# An antibody Fv against a DUF4440 domain-containing protein

The binder covered a mixed surface on its target, a DUF4440 domain-containing protein from Bacteroidota. The site comprised an acidic loop, neighbouring helices with exposed leucines, a turn presenting isoleucine and aspartate between two strands, and a stretch near the N terminus.

Target sequence: MIDNFDRTSPVGAVKYFRNCIYLGDLKGALSCFDPEGVYIERDGQEIKGLSNIEKALQSICSWKPDIQGIRQRVTIVGDLAMWIDKYLVKAKRPNGDPMEMEGVTACIMKRNIDGIWLWLVDNPFAADDIAN

Starting heavy (VH) and light (VL) chains: VH: DVQLQESGPSLVKPSQTLSLTCSVTGDSIKSHPVSWIRKFPGNRLEYMGFVSGEDSSYYNPSLKSRISITRDTSKNQYYLDLNSVTTEDTATYYCANRPGGYWGQGTLVTVSA VL: DIVLTQSPATLSVTPGNSVSLSCRASQSISAYIHWYQQKSHESPRLLIKYALIQDSGIPSRFSGSGSGTDFTLSINSVETEDFGMYFCQQSKSRLRTFGGGTKLEIK

Predicted structure:
């Protein structure tokens, strides 16, 4: 059940995306990506194209993680936004055991010609990228 | 639910200005940006333009000398003015919410003497 | 202007069969294509956005595919309520344009 989120702001668009993920709403989650956008997986692989991004999102949506922002920084310049967020993930493993983890995003959002903010670069594993 | 409804005259004489109003009600994910689209006899659709809550407006170049799209956010209304109409402007006029998920029912405007 | 050419102009089908509607762009538009349905005496209804994403409440029998210049709307197991006009629309450019439409009618 998708609530009426305000996708005309970066914060509202990210809340919408995370709600889609929590509900396992694959189509809603995919609708948050610009067609020319990139999803970066944990191993650093860059996933391009809505069909390929959909496949990556199937795995994420199957876990139905609850992704909560702890601290965020948003900088908007025209139709582009830098999104940095420290987040907490709560989910359950297949055996039912709870799982919690923290992460850092380093993302670029783009406001499309309809005024909706979409992921242009979604990099949810930025902490892993720079920890080494 | 977002609802849009067009209103205005159904008959306009050549050389006059066609003026239409789009009234928007209900909740919206977007701050009620509205596009105007028209459908000619023969089923051809033409995008006319839009106005949003910021200076993001756009007019179809084929119309830009004759068209004005404005709004009154206090009334949640959007306005289309098309100057110097001819019989070729006879069409069904729609307003639509962006990204185009909700359309009004449309209003047929006939331009004839 | 980006010209969208839809084919065929008319498609006759027996309910229960599947069909594919074509939309070709005069230049690459990546996946900035959307599909609308318009039944007689009704307003257009958005079906598919960005080539492949179903809009909310759209039956799963409607799907979209393609990228670049060639796009397809597929209707699996056509139902009697599906007959009507289908339009593609691009949003790659600020001047949004529509295809000429495909009429889906009962065979």
């Amino acid at each position: 059940m998708i609530d009426n989120f305000d996708r005309t702001s970066p914060v509202g668009a990210v809340k919408y995306f995370r709600n889609c993920i929590y509900l396992g709403d694959l189509k809603g989650a995919l609708s948050c990506f610009d067609p020319e956008g990139v999803y970066i997986e944990r191993d650093g692989q860059e996933i391009k194209g809505l069909s390929n991004i959909e496949k990556a999102l199937q795995s994420i949506c199957s876990w139905k993680p609850d992704i909560q922002g702890i601290r965020q920084r948003v900088t908007i310049v025209g139709d582009l936004a830098m999104w940095i967020d420290k987040y907490l993930v709560k989910a359950k493993r297949p055996n039912g055991d709870p799982m919690e983890m923290e992460g850092v995003t380093a993302c670029i959002m783009k406001r499309n010609i309809d005024g909706i903010w979409l992921w242009l670069v979604d990099n949810p594993f930025a902490a892993d990228d720079i920890a080494n | 639910d977002v609802q849009l409804q067009e209103s205005g005259p159904s008959l306009v004489k050549p050389s006059q200005t066609l003026s239409l109003t789009c009234s928007v009600t209900g909740d919206s994910i977007k701050s009620h940006p509205v596009s105007w689209i028209r459908k000619f006899p023969g089923n051809r659709l033409e995008y006319m333009g839009f106005v949003s809550g910021e200076d993001s407006s756009y007019y179809n170049p084929s119309l830009k000398s004759r068209i004005s799209i404005t709004r009154d956010t206090s009334k949640n209304q959007y306005y289309l003015d098309l100057n110097s109409v001819t019989t070729e402007d006879t069409a069904t006029y729609y307003c639509a919410n962006r990204p185009g998920g909700y359309w009004g029912q449309g209003t047929l405007v006939t331009v004839s003497a | 202007d980006i010209v969208l050419t839809q084919s065929p102009a008319t498609l006759s089908v027996t309910p229960g069969n599947s069909v594919s509607l074509s939309c070709r762009a005069s230049q690459s538009i990546s996946a900035y294509i959307h599909w609308y349905q318009q039944k007689s005496h009704e307003s257009p209804r958005l079906l598919i956005k960005y080539a492949l994403i179903q809009d909310s409440g759209i039956p799963s029998r409607f799907s979209g595919s393609g990228s670049g210049t060639d796009f397809t709307l597929s209707i699996n197991s056509v139902e009697t309520e599906d007959f009507g006009m289908y339009f593609c629309q691009q949003s790659k450019s600020r001047l949004r344009t529509f295809g000429g439409g495909t009429k889906l009618e009962i065979k």

All structures and binding effects described here were computed, and none was measured. Residues were numbered sequentially along each chain. Each candidate was made from the parent sequence, meaning the best design up to that point.

## Light CDR2 at target Lys27 and Pro35

The first candidate carried light Q54L, replacing a glutamine that hydrogen-bonded to target Lys27. Predicted affinity for the target worsened greatly. The binder could not be placed reliably, so no new contacts were available to explain the loss. Leucine may have been a poor neighbour for the charged lysine.

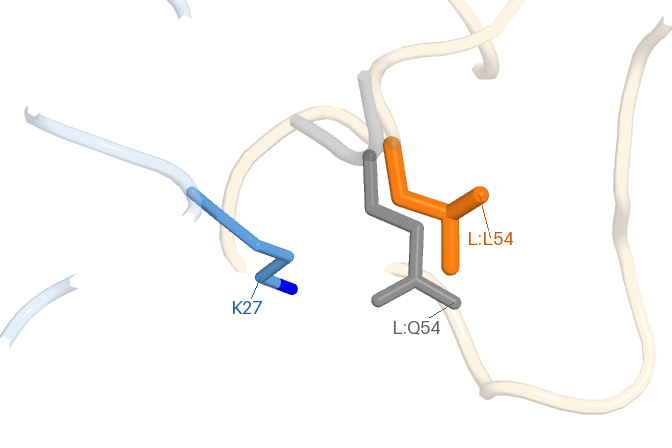
Light Q54L is shown beside target Lys27, with the old side chain in gray, the new one in orange and the target in blue. Here and below, any dashes link polar atoms that lie close in one sampled model; the text follows the consensus of the predictions, so the two can differ.

Light Tyr50 lay against target Pro35 and hydrogen-bonded to Asn112. Upon light Y50W, the complex was predicted to form far less readily. No dependable binding arrangement emerged. Tryptophan is bulkier and lacks the hydroxyl, so it may have fitted this site poorly.

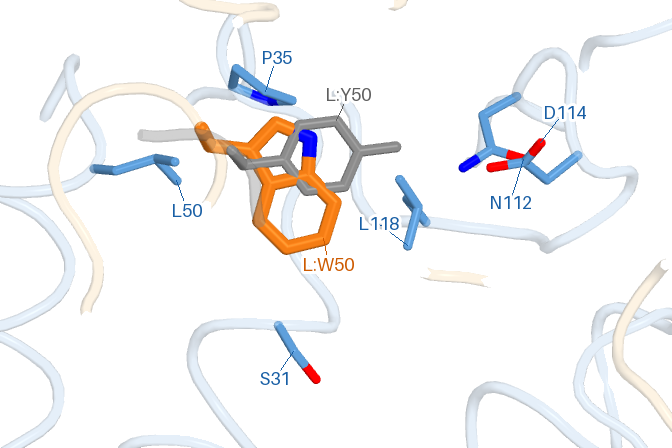
Light Y50W is shown among target residues including Pro35, Asn112 and Leu118.

## Heavy CDR1 and the light-chain contact loops

Heavy I29S and K30T replaced an isoleucine with no steady target contact and a lysine that grazed target Thr8. The computed binding call for the pair was a gain, and both entered the parent sequence. Heavy Ser29 brushed target Asp6, heavy Thr30 made no lasting contact, and the unchanged heavy Ser31 settled against target Thr8. Smaller polar side chains may have let the loop sit closer, although neither replacement was tested alone.

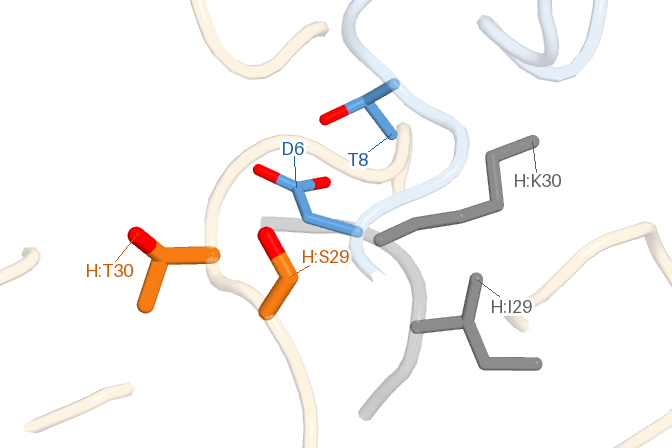
Heavy I29S and K30T are shown near target Asp6 and Thr8, with the old binder laid onto the new pose.

The binder was next changed by light S30K and L52I, at residues touching target Glu36 and Leu50, respectively. No net effect on predicted binding followed, and the parent sequence was kept. Light Ile52 still met target Leu50. Light Lys30 formed a salt bridge with target Glu36 while light Lys92 lost its own, suggesting that one lysine had merely displaced the other.

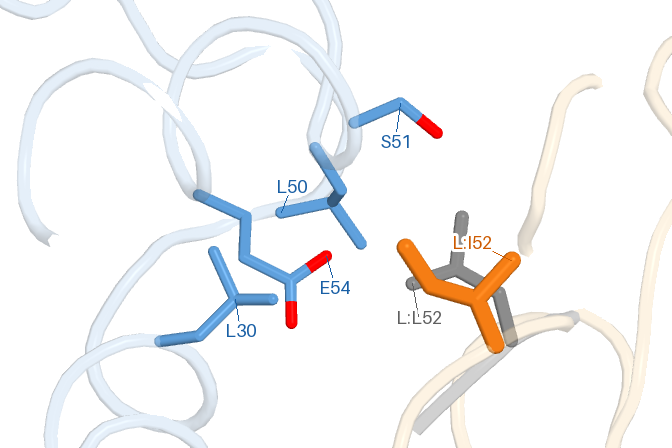
Light L52I is shown with target Leu30, Leu50, Ser51 and Glu54.

Another candidate combined heavy S31T, at the serine resting on target Thr8, with light Y50R, at the tyrosine engaging target Pro35 and Asn112. Modelled affinity worsened sharply. Heavy Thr31 only skimmed Thr8. Light Arg50 contacted target Ser31, Pro35 and Leu118 and bonded to the Ser31 backbone, and light Ala31 also reached Pro35. However, the Asn112 bond was gone, and the new positive charge lay near target Arg7. Together with Y50W, this suggested a preference for tyrosine, although the heavy replacement may have contributed.

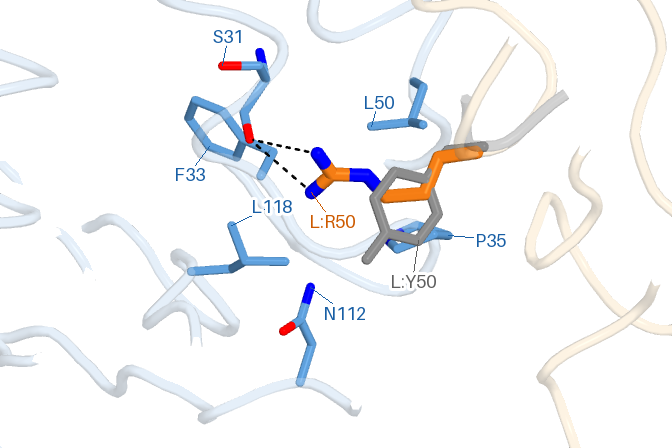
Light Y50R is shown among target residues including Ser31, Pro35, Asn112 and Leu118.

Light L52I was then made alone, at the leucine touching target Leu50. Upon this replacement, the complex was predicted to form more readily, and it was carried forward. Light Ile52 reached target Ser51 as well as Leu50, so its different branching probably suited the helix surface. That added contact had been absent when light S30K accompanied it.

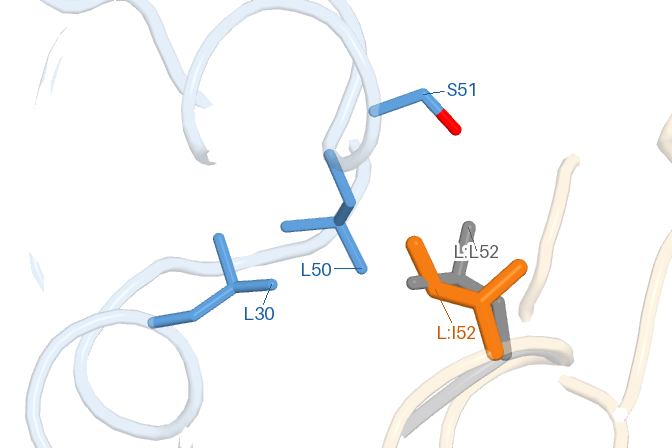
Light L52I is shown beside target Leu30, Leu50 and Ser51.

## The target turn at Ile113 and Asp114

Heavy Pro33 rested against target Asp114. The computed binding call for heavy P33R was essentially no change, so proline stayed. The arginine extended along target Ile113, Asp114 and Gly115 and hydrogen-bonded to the Ile113 backbone. It also approached target Arg111, where repulsion may have cancelled the benefit.

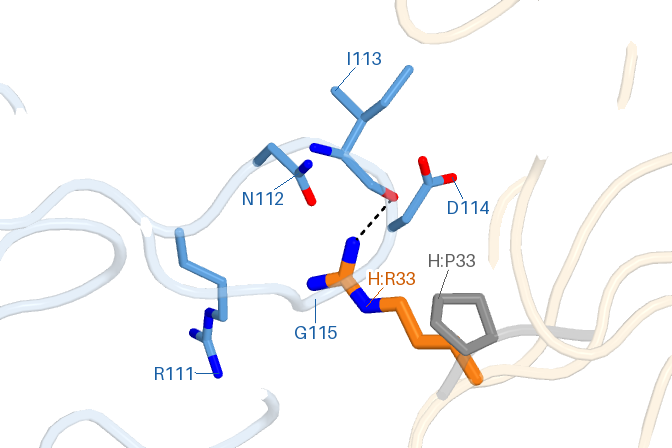
Heavy P33R is shown along target Arg111 to Gly115.

The binder was changed by heavy R98Q and light S93E, where the arginine lay against target Asp114 and the serine grazed target Ile113. Enhanced binding followed in the prediction, and both replacements joined the parent sequence. Heavy Gln98 scarcely reached Asp114, and light Glu93 remained marginal at Ile113. These contacts did not explain the gain, and neither replacement could be credited separately.

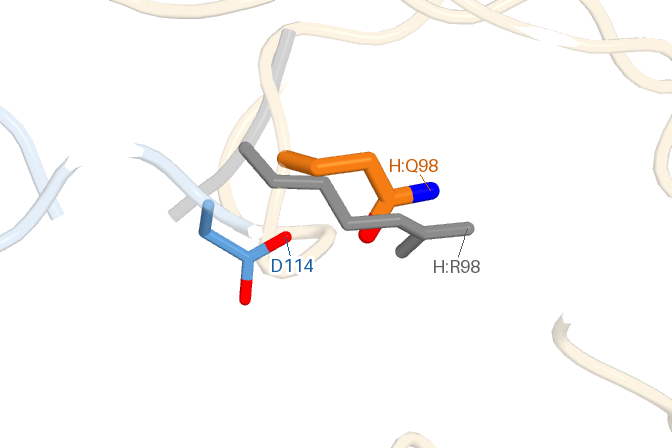
Heavy R98Q is shown next to target Asp114.

Heavy P33Y and light E93L altered the proline against target Asp114 and the glutamate at the edge of target Ile113. Predicted affinity was roughly maintained, and neither was adopted. Heavy Tyr33 covered target Asp114 and Gly115, while light Leu93 stayed peripheral. Contacts of heavy His32 with target Ile116 and of light Gln54 with target Lys27 were lost or reduced, perhaps offsetting the added coverage.

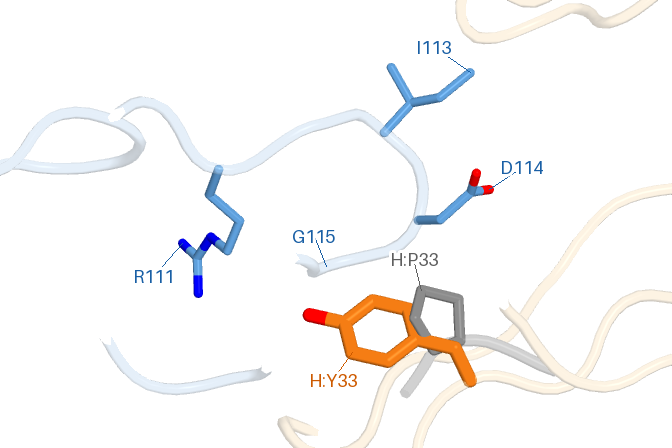
Heavy P33Y is shown with target Arg111, Ile113, Asp114 and Gly115.

## The acidic loop and neighbouring helices

Light Tyr32 lay across target Asp34, Pro35 and Glu36 and hydrogen-bonded to Asp34. Upon light Y32K, the modelled complex formed far less readily. The lysine retained only the Pro35 contact. Elsewhere, heavy His32 left target Ile116, light Ser91 left target Ile113, and light Arg96 lost its bond to the Ile113 backbone. A complementary charge apparently could not substitute for a ring that covered the loop and may have helped position both chains.

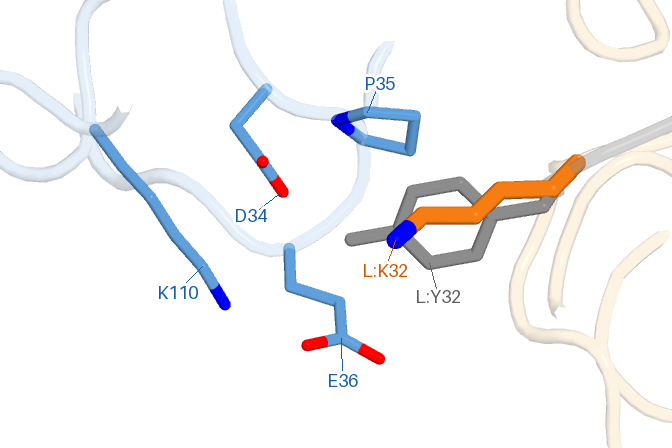
Light Y32K is shown with target Asp34, Pro35, Glu36 and Lys110.

Light Y32F and I52F changed that same tyrosine and the isoleucine touching target Leu50 and Ser51. The computed binding call was a large loss. The position of the binder became too uncertain to assign contacts. Removal of the hydroxyl that bonded to target Asp34, crowding of the helix by a new ring, or both could have been responsible.

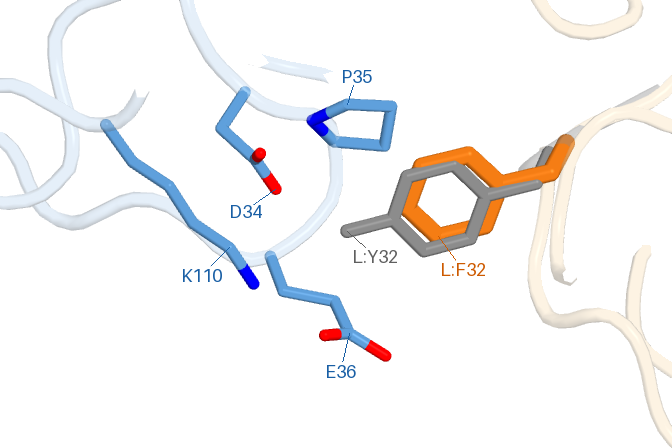
Light Y32F is shown beside target Asp34, Pro35, Glu36 and Lys110.

The binder was then changed by light S30T and Q54N, at the serine touching target Glu36 and the glutamine bonded to target Lys27. No net effect on predicted binding followed, leaving the parent sequence in place. Light Thr30 contacted target Pro35 and Glu36 and hydrogen-bonded to the latter, whereas the shorter light Asn54 had no steady partner. One bond may have compensated for the other. Losing the Lys27 bond was thus tolerable here and may not fully explain the Q54L result.

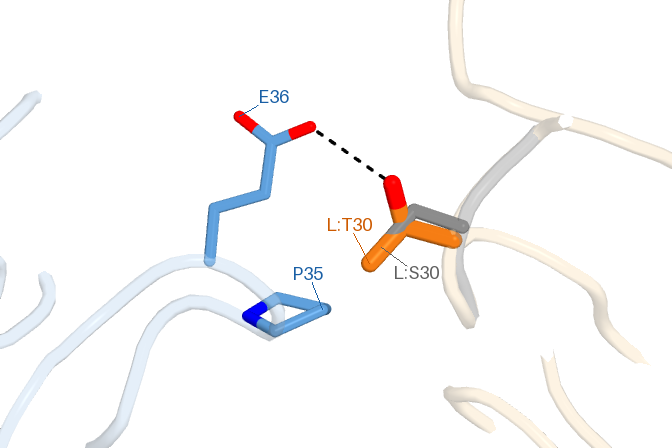
Light S30T is shown with target Pro35 and Glu36.

## Heavy CDR1 and CDR3

Heavy P33R, at the proline against target Asp114, was repeated in the parent sequence that now held heavy Gln98 and light Glu93. Predicted affinity was again about maintained, and proline was kept. The arginine made the same contacts as before, still near target Arg111, while heavy His32 parted from target Ile116 and heavy Pro99 from target Asp114. Gains and costs appeared to balance.

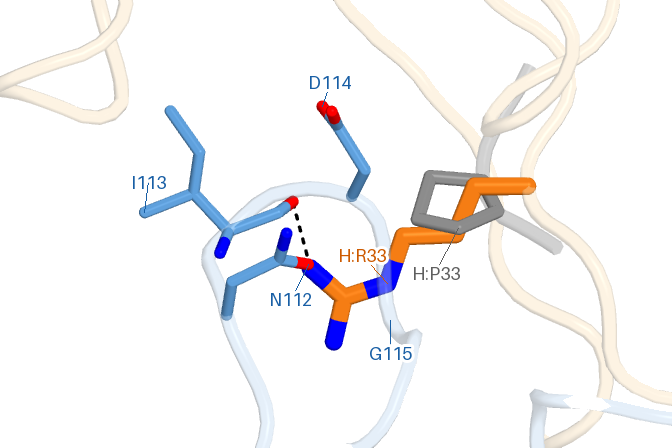
Heavy P33R is shown along target Asn112 to Gly115.

Heavy Tyr102 had no persistent contact with the target. Upon heavy Y102F, the complex was predicted to form about as readily, and the replacement was not retained. Phenylalanine likewise made no steady contact, so the hydroxyl probably mattered little. Elsewhere, heavy Ser31 gained a hydrogen bond to target Thr8, and heavy His32 lost contact with target Ile116.

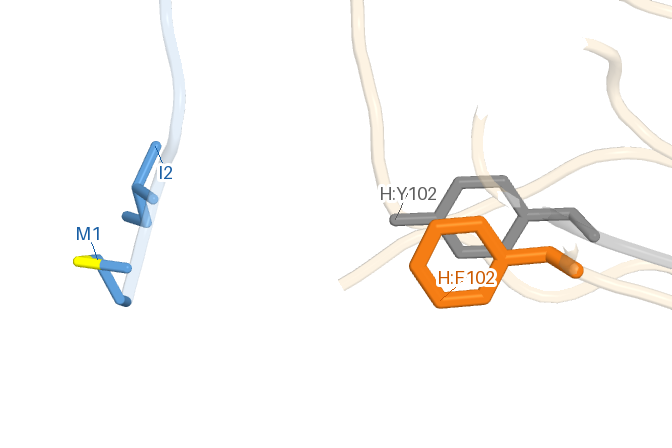
Heavy Y102F is shown with target Met1 and Ile2.

## The interface as a whole

The best design carried heavy I29S, K30T and R98Q with light L52I and S93E. Its predicted binding was far better than that of the starting design, and its interface was modelled with confidence.

Final sequences: VH: DVQLQESGPSLVKPSQTLSLTCSVTGDSSTSHPVSWIRKFPGNRLEYMGFVSGEDSSYYNPSLKSRISITRDTSKNQYYLDLNSVTTEDTATYYCANQPGGYWGQGTLVTVSA VL: DIVLTQSPATLSVTPGNSVSLSCRASQSISAYIHWYQQKSHESPRLLIKYAIIQDSGIPSRFSGSGSGTDFTLSINSVETEDFGMYFCQQSKERLRTFGGGTKLEIK

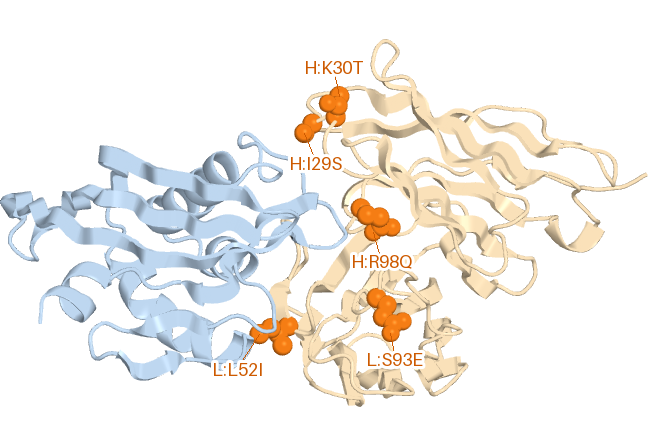
The final complex is shown with the target in pale blue, the binder in pale orange and the side chains that differ from the start as orange spheres.

The predictions favored two light-chain tyrosines, each combining a ring contact with a hydrogen bond: Tyr32 over target Asp34 to Glu36, and Tyr50 at target Pro35 and Asn112. On the helices, they favored isoleucine at light 52 against target Leu50 and Ser51, alongside light Ile53 and a polar light Gln54 at target Lys27. Small polar residues at heavy 29 and 30 were favored as a pair, as were heavy Gln98 and light Glu93. The best design also retained salt bridges from heavy Glu54 to target Arg111, light Lys92 to target Glu36 and light Arg96 to target Asp114, although these positions were never varied.

The predictions argued against replacing either light-chain tyrosine or placing leucine at light 54. They showed no advantage in candidates with larger residues at heavy 33 or a second lysine beside target Glu36. Overall, they favored modest changes in shape and polarity that preserved the tyrosine contacts and kept new positive charges away from target Arg7 and Arg111.